# Design review: a minibinder for a Bacteroidota OmpH family protein

The target is an OmpH family outer membrane protein from Bacteroidota, possibly a single domain of it. The site is mostly helical, with aliphatic and aromatic side chains interspersed with charged ones, and extends into nearby loops.

Target sequence: MKKLILFAAICFSLTALGQSNKEDIDFIQSIYGKEKKIIAADFIQVEDAKKDAFWKLYDEYETKRKELGKKRIALLEQYAREYNNMDDATTTKIIKDIAALGLQTDKLISTYHAKMQKAGGAKPAAQFFQLEVYFLSVIRVAIMESIPFIGELK

The binder has 92 residues and meets the site mainly through its first two helices.

Starting design: SSDDSDEIIKLILAAFLSGRIKILFQAIKRAIKRLEDSDDDDDEDDKLFELIDILLDEVEETLDLLEEKQPEKAEEFREIAEQLKEIVEELR

Co-folded model of the target and the binder:
Amino acid sequence: MKKLILFAAICFSLTALGQSNKEDIDFIQSIYGKEKKIIAADFIQVEDAKKDAFWKLYDEYETKRKELGKKRIALLEQYAREYNNMDDATTTKIIKDIAALGLQTDKLISTYHAKMQKAGGAKPAAQFFQLEVYFLSVIRVAIMESIPFIGELK
Amino acid sequence: SSDDSDEIIKLILAAFLSGRIKILFQAIKRAIKRLEDSDDDDDEDDKLFELIDILLDEVEETLDLLEEKQPEKAEEFREIAEQLKEIVEELR
Repeated sequence: MKKLILFAAICFSLTALGQSNKEDIDFIQSIYGKEKKIIAADFIQVEDAKKDAFWKLYDEYETKRKELGKKRIALLEQYAREYNNMDDATTTKIIKDIAALGLQTDKLISTYHAKMQKAGGAKPAAQFFQLEVYFLSVIRVAIMESIPFIGELK
Repeated sequence: SSDDSDEIIKLILAAFLSGRIKILFQAIKRAIKRLEDSDDDDDEDDKLFELIDILLDEVEETLDLLEEKQPEKAEEFREIAEQLKEIVEELR
């Protein structure tokens, strides 16, 4: 009994120490999954007759948002990897890629706002829009507060 | 693949975890406010308690990961989480 408990504790410690960036990235992606929809379903008020169509569009949006989320994480990993080797060409490319991703993200939200307005009405679509912009804004601020700007560290 | 690269990756992960906790806290605070303003809808109250319990579980899971990266920040969030739990238990 004591031997097995100690062995399990050691195994958990070694597993935690050996976690890869991929496992951390997969966890980050999961925070926008099922739990995000539960929060949205509580705040977005959709008429009963329109719920199936509205929430089908939300699921479609989430699939596409997660694809963009993978691109965001890949760009952040590239930022970290290249931080101390940011020549002019690398700096220009990474900012261009970050800017393009931002445009794609905003376009995705506005596209699904329009679809949800047709399916569920103006107020539920506005609630979707404002909630998604809120989620995005919180994460963007958290990132910018935590990581160094280009050139900020020697 | 340098020490700076690894440090920045850890900061990125911590930023996502902190942002998630802030989102979860705001959702919990809004649900608590609705419970406090609720008059007589026991079915809605039961759904709100279930939502809050789910969100608090997600806070705890996220805090465990944040503690590995930024233990002082995780402690600050844990104090808030405990205050929210006390409020919820008084409303039950």

All structures and binding effects here are computed, and none is measured. Each round makes substitutions in the best design so far and is judged against it. Residues belong to the binder unless identified as the target's.

## Round 1

Arginine 20 to tyrosine, with alanine 27 to aspartate: probably a worse binder, by prediction. On the first helix, Tyr20 keeps the arginine's contact with target Ile31 and adds target Tyr32. Asp27 still lies against target Ile39, and a charge on that hydrophobic surface is a plausible cost, though the two effects cannot be separated. The starting design stays.

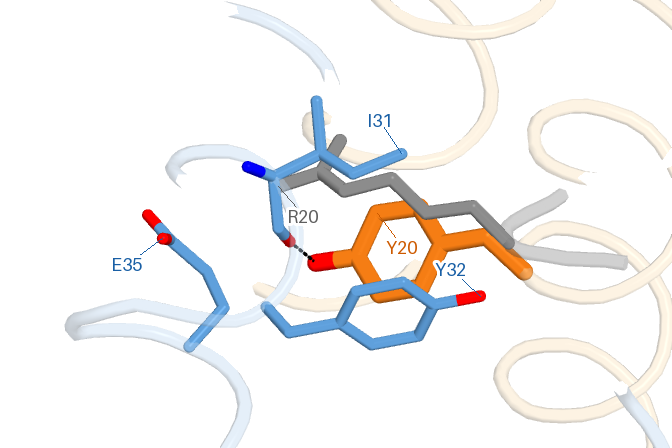
Arginine 20 to tyrosine, with the old side chain gray, the new one orange, and target Ile31, Tyr32 and Glu35 blue. Each close-up shows one of several predicted models, with close polar atoms joined by dashes; the text follows the consensus of the predictions, so the two can differ.

## Round 2

Predicted binding, given leucine 13 to arginine, phenylalanine 16 to tryptophan and leucine 51 to lysine, drops sharply. Arg13 and Lys51 form salt bridges with target Asp24 and Asp42, respectively. Trp16, however, loses the phenylalanine's contacts with target Ile73, Leu76 and Ile143, meeting target Tyr32 and Arg72 instead. The larger ring may fit this hydrophobic patch poorly. Nothing is kept.

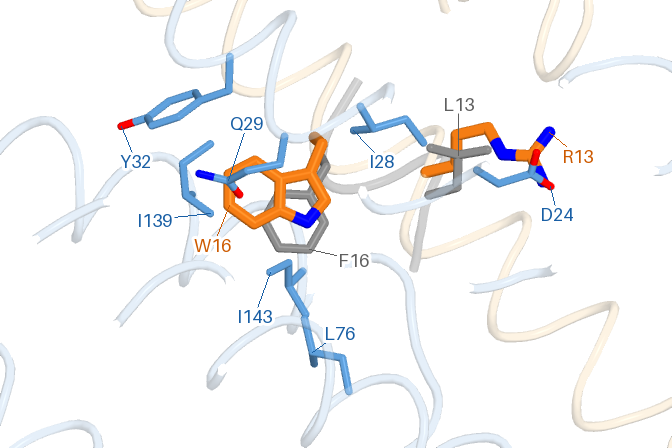
Phenylalanine 16 to tryptophan and leucine 13 to arginine, with target Asp24, Ile28, Tyr32 and Ile139.

## Round 3

Once arginine 34 to asparagine and lysine 69 to glycine are in the sequence, affinity is expected to be much lower. The short, neutral Asn34 gives up the salt bridge to target Asp42, and the binder shifts on the site. Lys69 only grazes target Asp24, but glycine there could destabilize the second helix. Both are discarded.

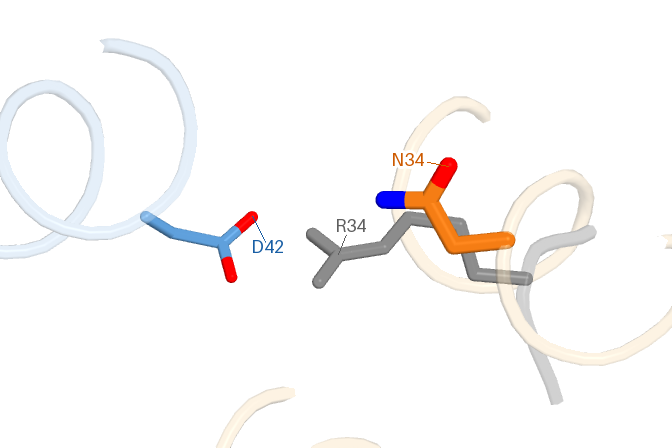
Arginine 34 to asparagine, with target Asp42.

## Round 4

The modelled grip of the variant with glycine 19 to isoleucine and glutamate 61 to tyrosine loosens greatly. Ile19 presses against target Tyr32, Ile139 and Ala142, and Tyr61 gains target Phe27. Yet the binder moves, parting Ala15 from target Ile143 and Ile23 from target Val138. Glycine may allow a close approach that isoleucine obstructs. The starting design stands.

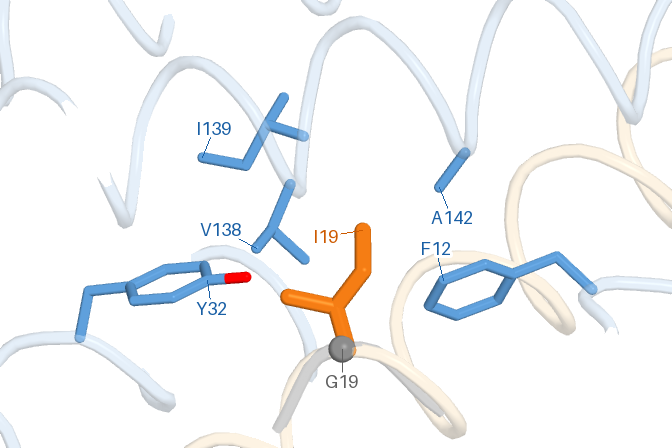
Glycine 19 to isoleucine near target Tyr32, Ile139 and Ala142, with the old binder laid onto the new pose.

## Round 5

Isoleucine 8 to serine, with arginine 20 to tyrosine: a worse binder, the prediction suggests. Ile8 rests against target Ala80, Tyr83 and Pro148, whereas the small, polar serine only brushes the alanine. Asp4 also loses target Asn84. Tyr20 adds a hydrogen bond to the backbone of target Ile31, apparently too little to compensate. Neither substitution is kept.

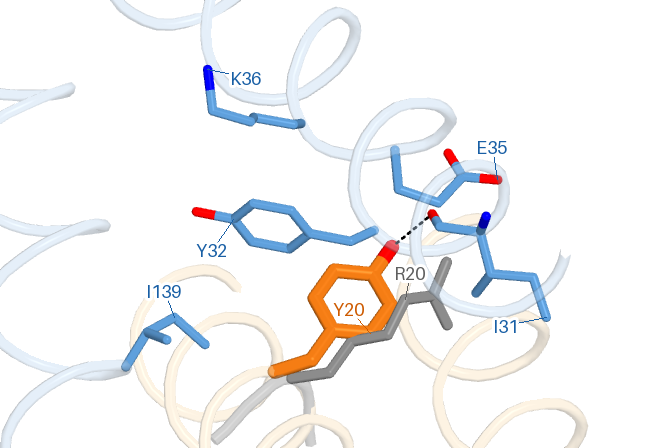
Arginine 20 to tyrosine, with target Ile31, Tyr32 and Glu35.

## Round 6

With alanine 15 to glutamate, arginine 34 to lysine and lysine 69 to arginine, computed binding falls steeply. The variant cannot be placed reliably, so its contacts are unknown. Ala15 sits against target Ala142 and Ile143, where a long, charged side chain would plausibly fit badly, but the other substitutions may contribute. All are set aside.

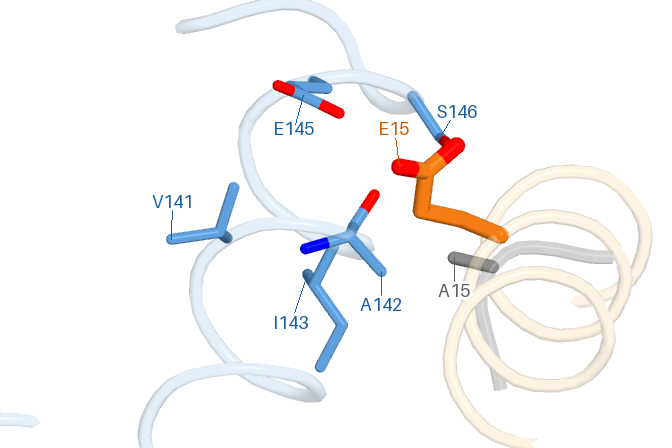
Alanine 15 to glutamate near target Ala142, Ile143 and Glu145, with the variant laid onto the earlier design's pose.

## Round 7

After isoleucine 12 to serine, alanine 27 to isoleucine and arginine 34 to asparagine, predicted affinity is far lower. Again no dependable arrangement emerges. The original residues meet target Leu76, Ile39 and Asp42, respectively, so lost hydrophobic contact, crowding and a missing salt bridge are all possible causes. The starting design remains.

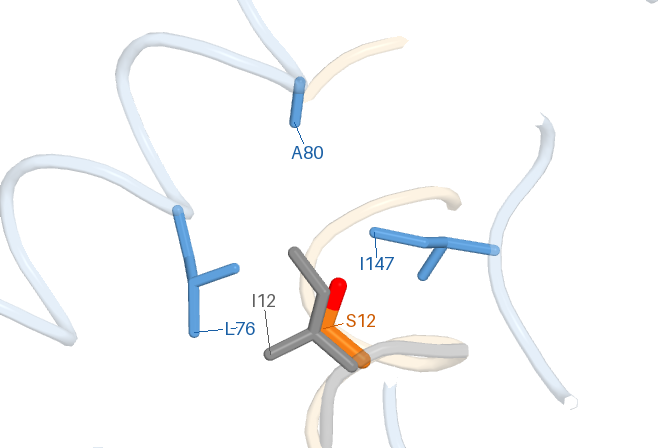
Isoleucine 12 to serine near target Leu76, Ala80 and Ile147, with the variant laid onto the earlier design's pose.

## Round 8

The predicted grip of the variant carrying aspartate 4 to glycine, isoleucine 12 to glutamate and glutamate 68 to valine weakens greatly. Glu12 puts a carboxylate against target Leu76 and Ile147, probably shedding water with no polar partner in return. Gly4 loses the hydrogen bond to target Asn84, while position 68 makes no lasting contact either way. None carries forward.

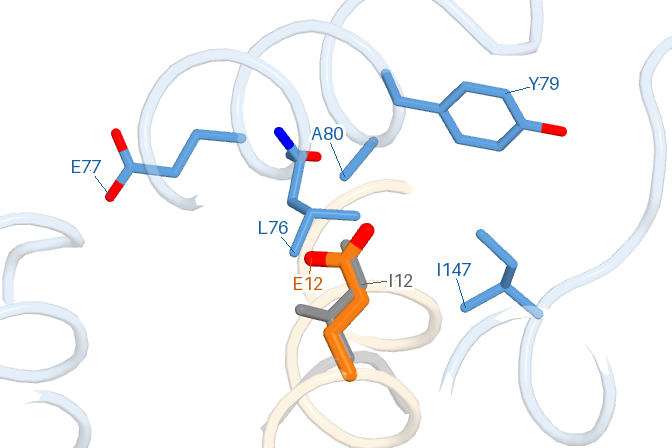
Isoleucine 12 to glutamate, with target Leu76, Glu77 and Ile147.

## Round 9

Leucine 11 to tyrosine, with phenylalanine 16 to tyrosine: probably a weaker binder, as modelled. Tyr11 keeps target Ser146 but loses target Ile147. Tyr16 retains most of the phenylalanine's neighbors, though not target Leu76, and its hydroxyl may be poorly suited to such nonpolar surroundings. The pair is dropped.

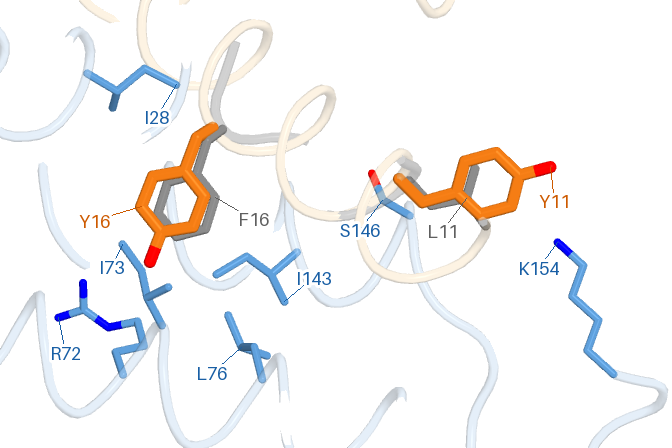
Phenylalanine 16 to tyrosine and leucine 11 to tyrosine, with target Ile28, Ile73, Leu76, Ile143 and Ser146.

## Round 10

Predicted binding, given isoleucine 9 to leucine and isoleucine 12 to valine, drops. Leu9 trades target Asn21 for target Ile25 and Glu77, while Val12 keeps target Leu76 and also reaches target Ile25. Both substitutions preserve hydrophobic character, and the contacts do not clearly explain the decline. The starting design is retained.

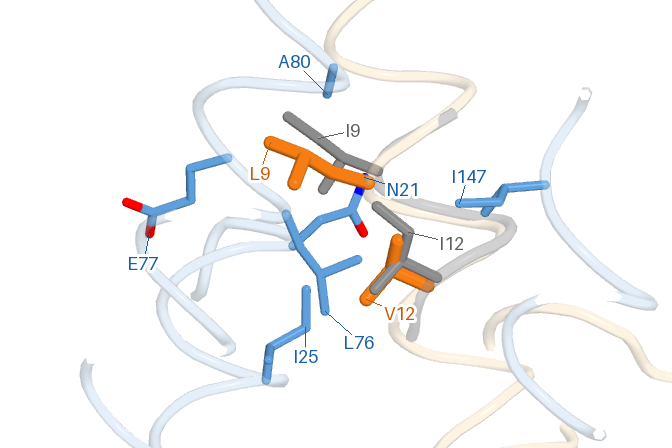
Isoleucine 9 to leucine and isoleucine 12 to valine, with target Asn21, Ile25, Leu76 and Glu77.

## Round 11

Once isoleucine 8 to leucine, phenylalanine 16 to leucine and glutamine 26 to proline are in place, expected affinity is lower. Leu8 keeps the isoleucine's partners, but the smaller Leu16 loses target Ile73, Leu76 and Ile139. Pro26 scarcely reaches target Tyr134 and, lacking a backbone amide hydrogen, may distort the first helix. The set is not kept.

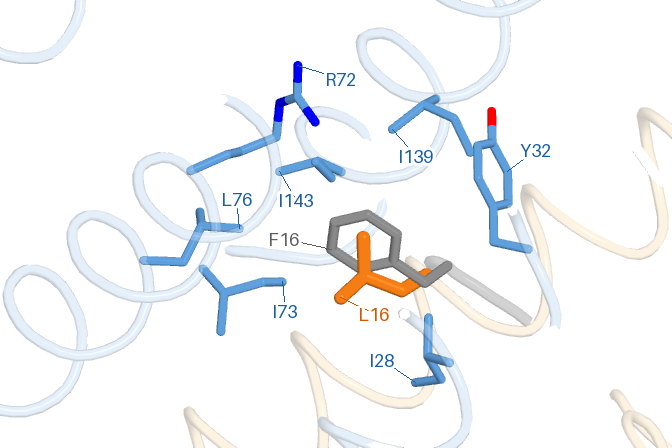
Phenylalanine 16 to leucine, with target Ile28, Ile73, Leu76, Ile139 and Ile143.

## Round 12

The modelled grip of the variant with isoleucine 8 to leucine and arginine 20 to glutamate tightens. Leu8 exchanges target Tyr83 and Pro148 for target Ile147. Glu20 moves from target Ile31 to target Tyr32, close to the like charge of target Glu35.

Neither looks an obvious local gain. The benefit may come from new hydrophobic contacts elsewhere: Ile12 with target Ile147, Ile23 with target Ile139, and Ile54 with target Ile38. This variant becomes the best design so far.

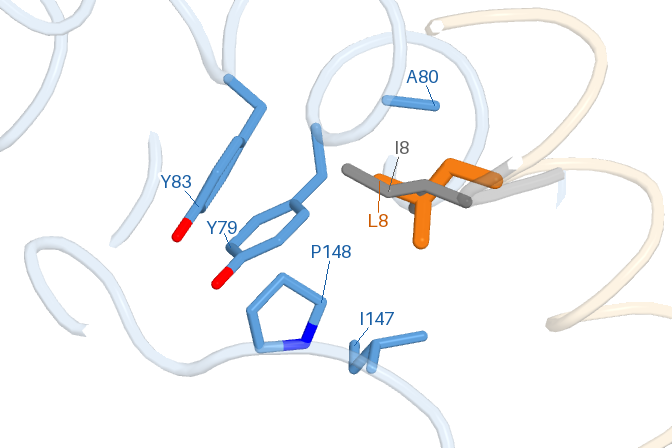
Isoleucine 8 to leucine, with target Ala80, Tyr83, Ile147 and Pro148.

## Round 13

Aspartate 3 to isoleucine, glutamate 20 to methionine and glutamate 58 to phenylalanine: probably a better binder, by prediction. Ile3 brings a previously unengaged loop position onto target Tyr83 and Leu153, and its backbone hydrogen bonds to target Asn84. Met20 spans target Ile28, Ile31 and Tyr32.

On the second helix, Phe58 gives up a salt bridge to target Lys34 but reaches target Ile31. Wider hydrophobic coverage and less repulsion near target Glu35 could both help. All three substitutions carry forward.

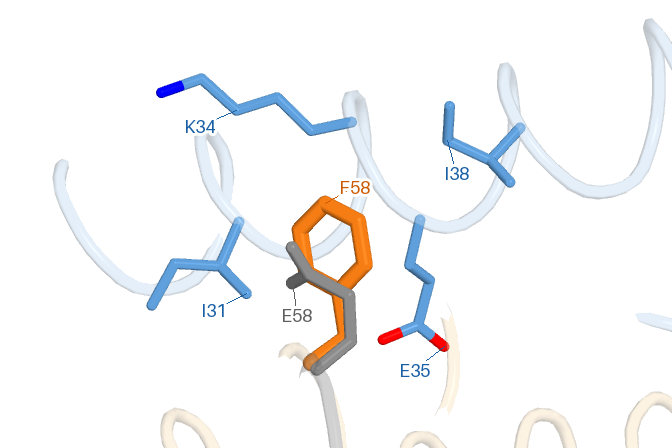
Glutamate 58 to phenylalanine, with target Ile31, Lys34, Glu35 and Ile38.

## Round 14

Computed binding, given leucine 17 to valine, methionine 20 to phenylalanine, isoleucine 23 to valine and leucine 51 to alanine, drops sharply. Val17 still meets target Ile28, but Phe20 leaves target Ile28 and Ile31, Val23 loses target Ile139, and Ala51 no longer reaches target Asp42. Thinner packing across both helices is a likely cause. The round 13 design stays.

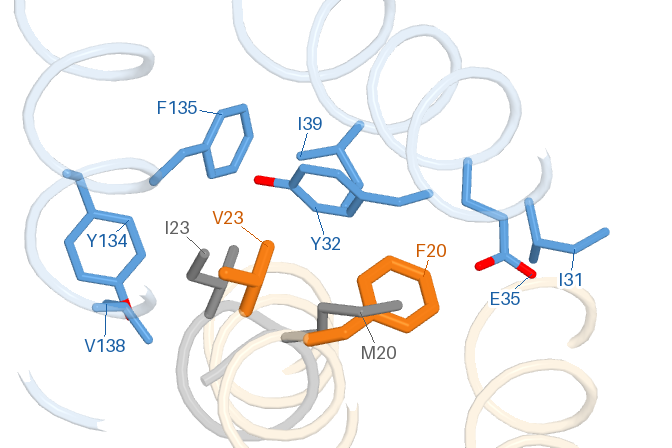
Isoleucine 23 to valine and methionine 20 to phenylalanine, with target Tyr32, Glu35, Phe135 and Val138.

## Round 15

Once isoleucine 12 to tyrosine, alanine 15 to glycine, leucine 17 to methionine and glutamate 61 to valine are in the sequence, predicted affinity is higher. Tyr12 keeps target Leu76 and trades target Ile147 for target Ile73 and Ile143. Gly15 only skims that last residue, so it may be making room for the ring.

Met17 preserves the contact with target Ile28, Val61 eases off target Ile31, and the Leu11 backbone gains a hydrogen bond to target Ser146. No substitution can be credited alone, and all four enter the best design so far.

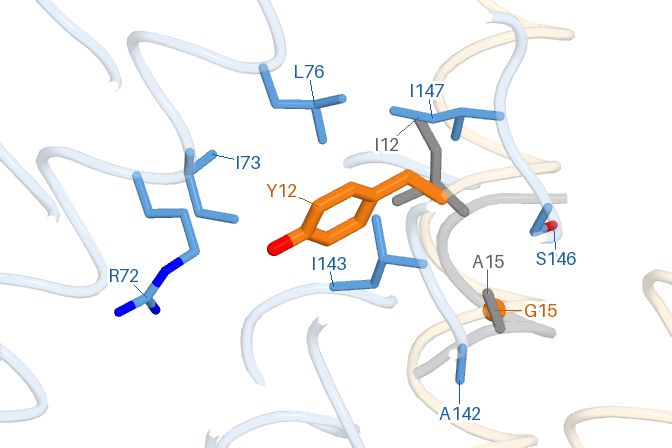
Isoleucine 12 to tyrosine and alanine 15 to glycine, with target Ile73, Leu76, Ala142 and Ile143.

## Round 16

The predicted grip of the variant with isoleucine 23 to tyrosine and lysine 69 to tyrosine neither tightens nor loosens appreciably. Tyr23 leaves target Val138, adds target Tyr32, Ile39 and Tyr134, and hydrogen bonds to target Glu35. Tyr69 replaces a salt bridge to target Asp24 with a hydrogen bond and loses target Asn21. Gains and losses may cancel, and the round 15 design stays.

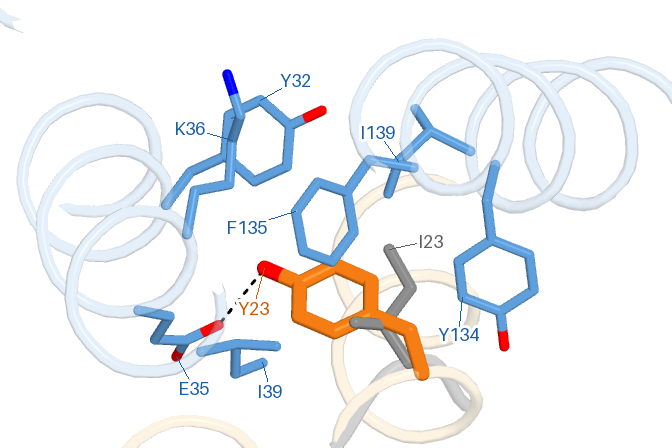
Isoleucine 23 to tyrosine, with target Tyr32, Glu35, Ile39, Tyr134 and Phe135.

## Round 17

Leucine 8 to phenylalanine, with lysine 22 to arginine: probably a neutral change in predicted binding. By now Leu8 touches target Tyr79, Ala80, Tyr83, Ile147 and Pro148; Phe8 keeps these and adds target Leu76, which Ile9 loses. Arg22 lacks the lysine's salt bridge to target Glu145. The ring may mostly redistribute existing packing. Neither is adopted.

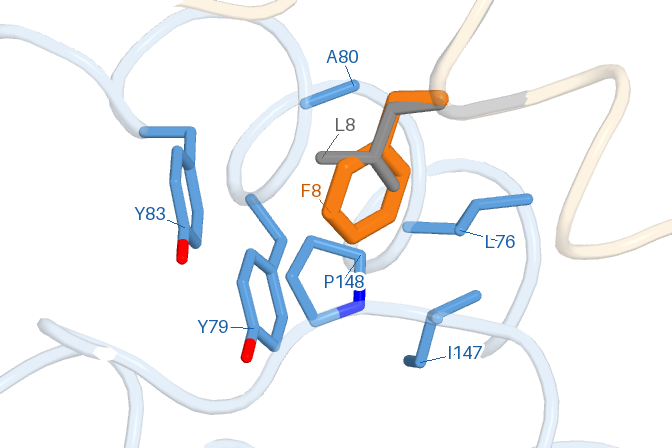
Leucine 8 to phenylalanine, with target Leu76, Tyr79, Tyr83 and Ile147.

## Round 18

Modelled binding, given isoleucine 9 to methionine, lysine 22 to glutamate and leucine 24 to glycine, stays about level. Met9 adds target Glu77 and Ala80, Glu22 forfeits the salt bridge to target Glu145, and Gly24 largely withdraws from target Glu35. Either the lost contacts matter little or the new ones offset them. The best design so far is unchanged.

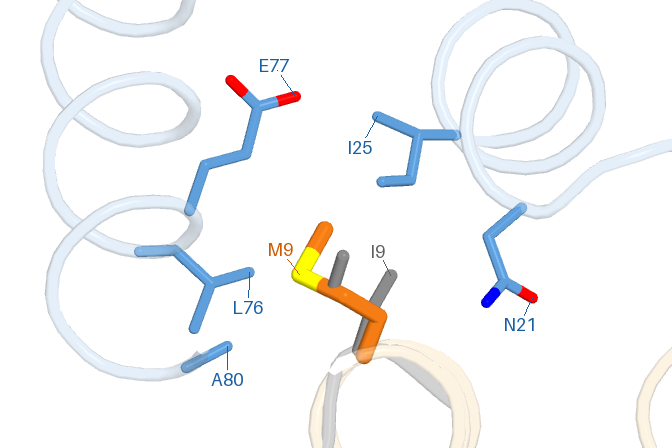
Isoleucine 9 to methionine, with target Asn21, Leu76, Glu77 and Ala80.

## The final design

The round 15 design is the best overall, with a confidently modelled interface and far better predicted binding than the start. Rounds 12, 13 and 15 supply its Ile3, Leu8, Tyr12, Gly15, Met17, Met20, Phe58 and Val61.

Final sequence: SSIDSDELIKLYLAGFMSGMIKILFQAIKRAIKRLEDSDDDDDEDDKLFELIDILLDFVEVTLDLLEEKQPEKAEEFREIAEQLKEIVEELR

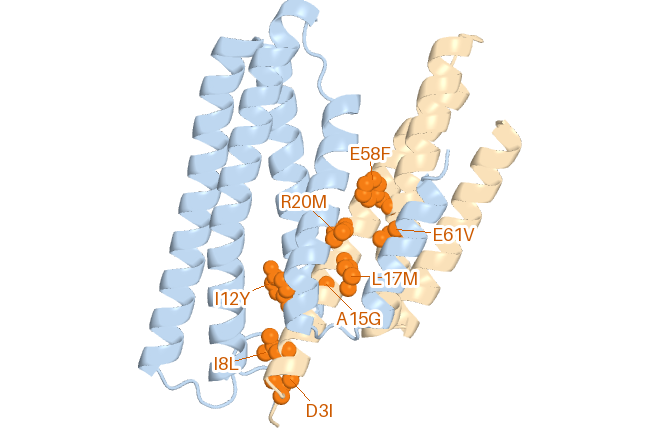
The final complex, with the target pale blue, the binder pale orange, and side chains that differ from the start as orange spheres.

## What this target wants from a binder

Because every round combines substitutions, preferences at single positions are inferred. The predictions favor a long hydrophobic face on the first helix: leucine or phenylalanine at 8 against target Tyr79 and Tyr83, Tyr12 against target Ile73 and Leu76, Phe16 between target Ile28 and Ile143, flexible Met20 over target Ile31 and Tyr32, and a bulky residue at 23 against target Phe135 and Ile139. Small residues suit positions 15 and 19. Ile3 extends this face into the loop, while Leu51, Ile54, Leu55 and Phe58 widen it along the second helix.

Among charged contacts, the predictions favor keeping Arg34 against target Asp42, since every variant replacing it fares far worse. The salt bridge from Lys22 appears more dispensable.

They disfavor variants that put acids at 12, 15 or 27, put serine at 8 or 12, add bulk at 19, or place an aromatic ring at 20. Every replacement tried for Phe16 also accompanies a decline. Extra salt bridges or contacts do not guarantee stronger predicted binding, particularly when existing hydrophobic packing is disturbed.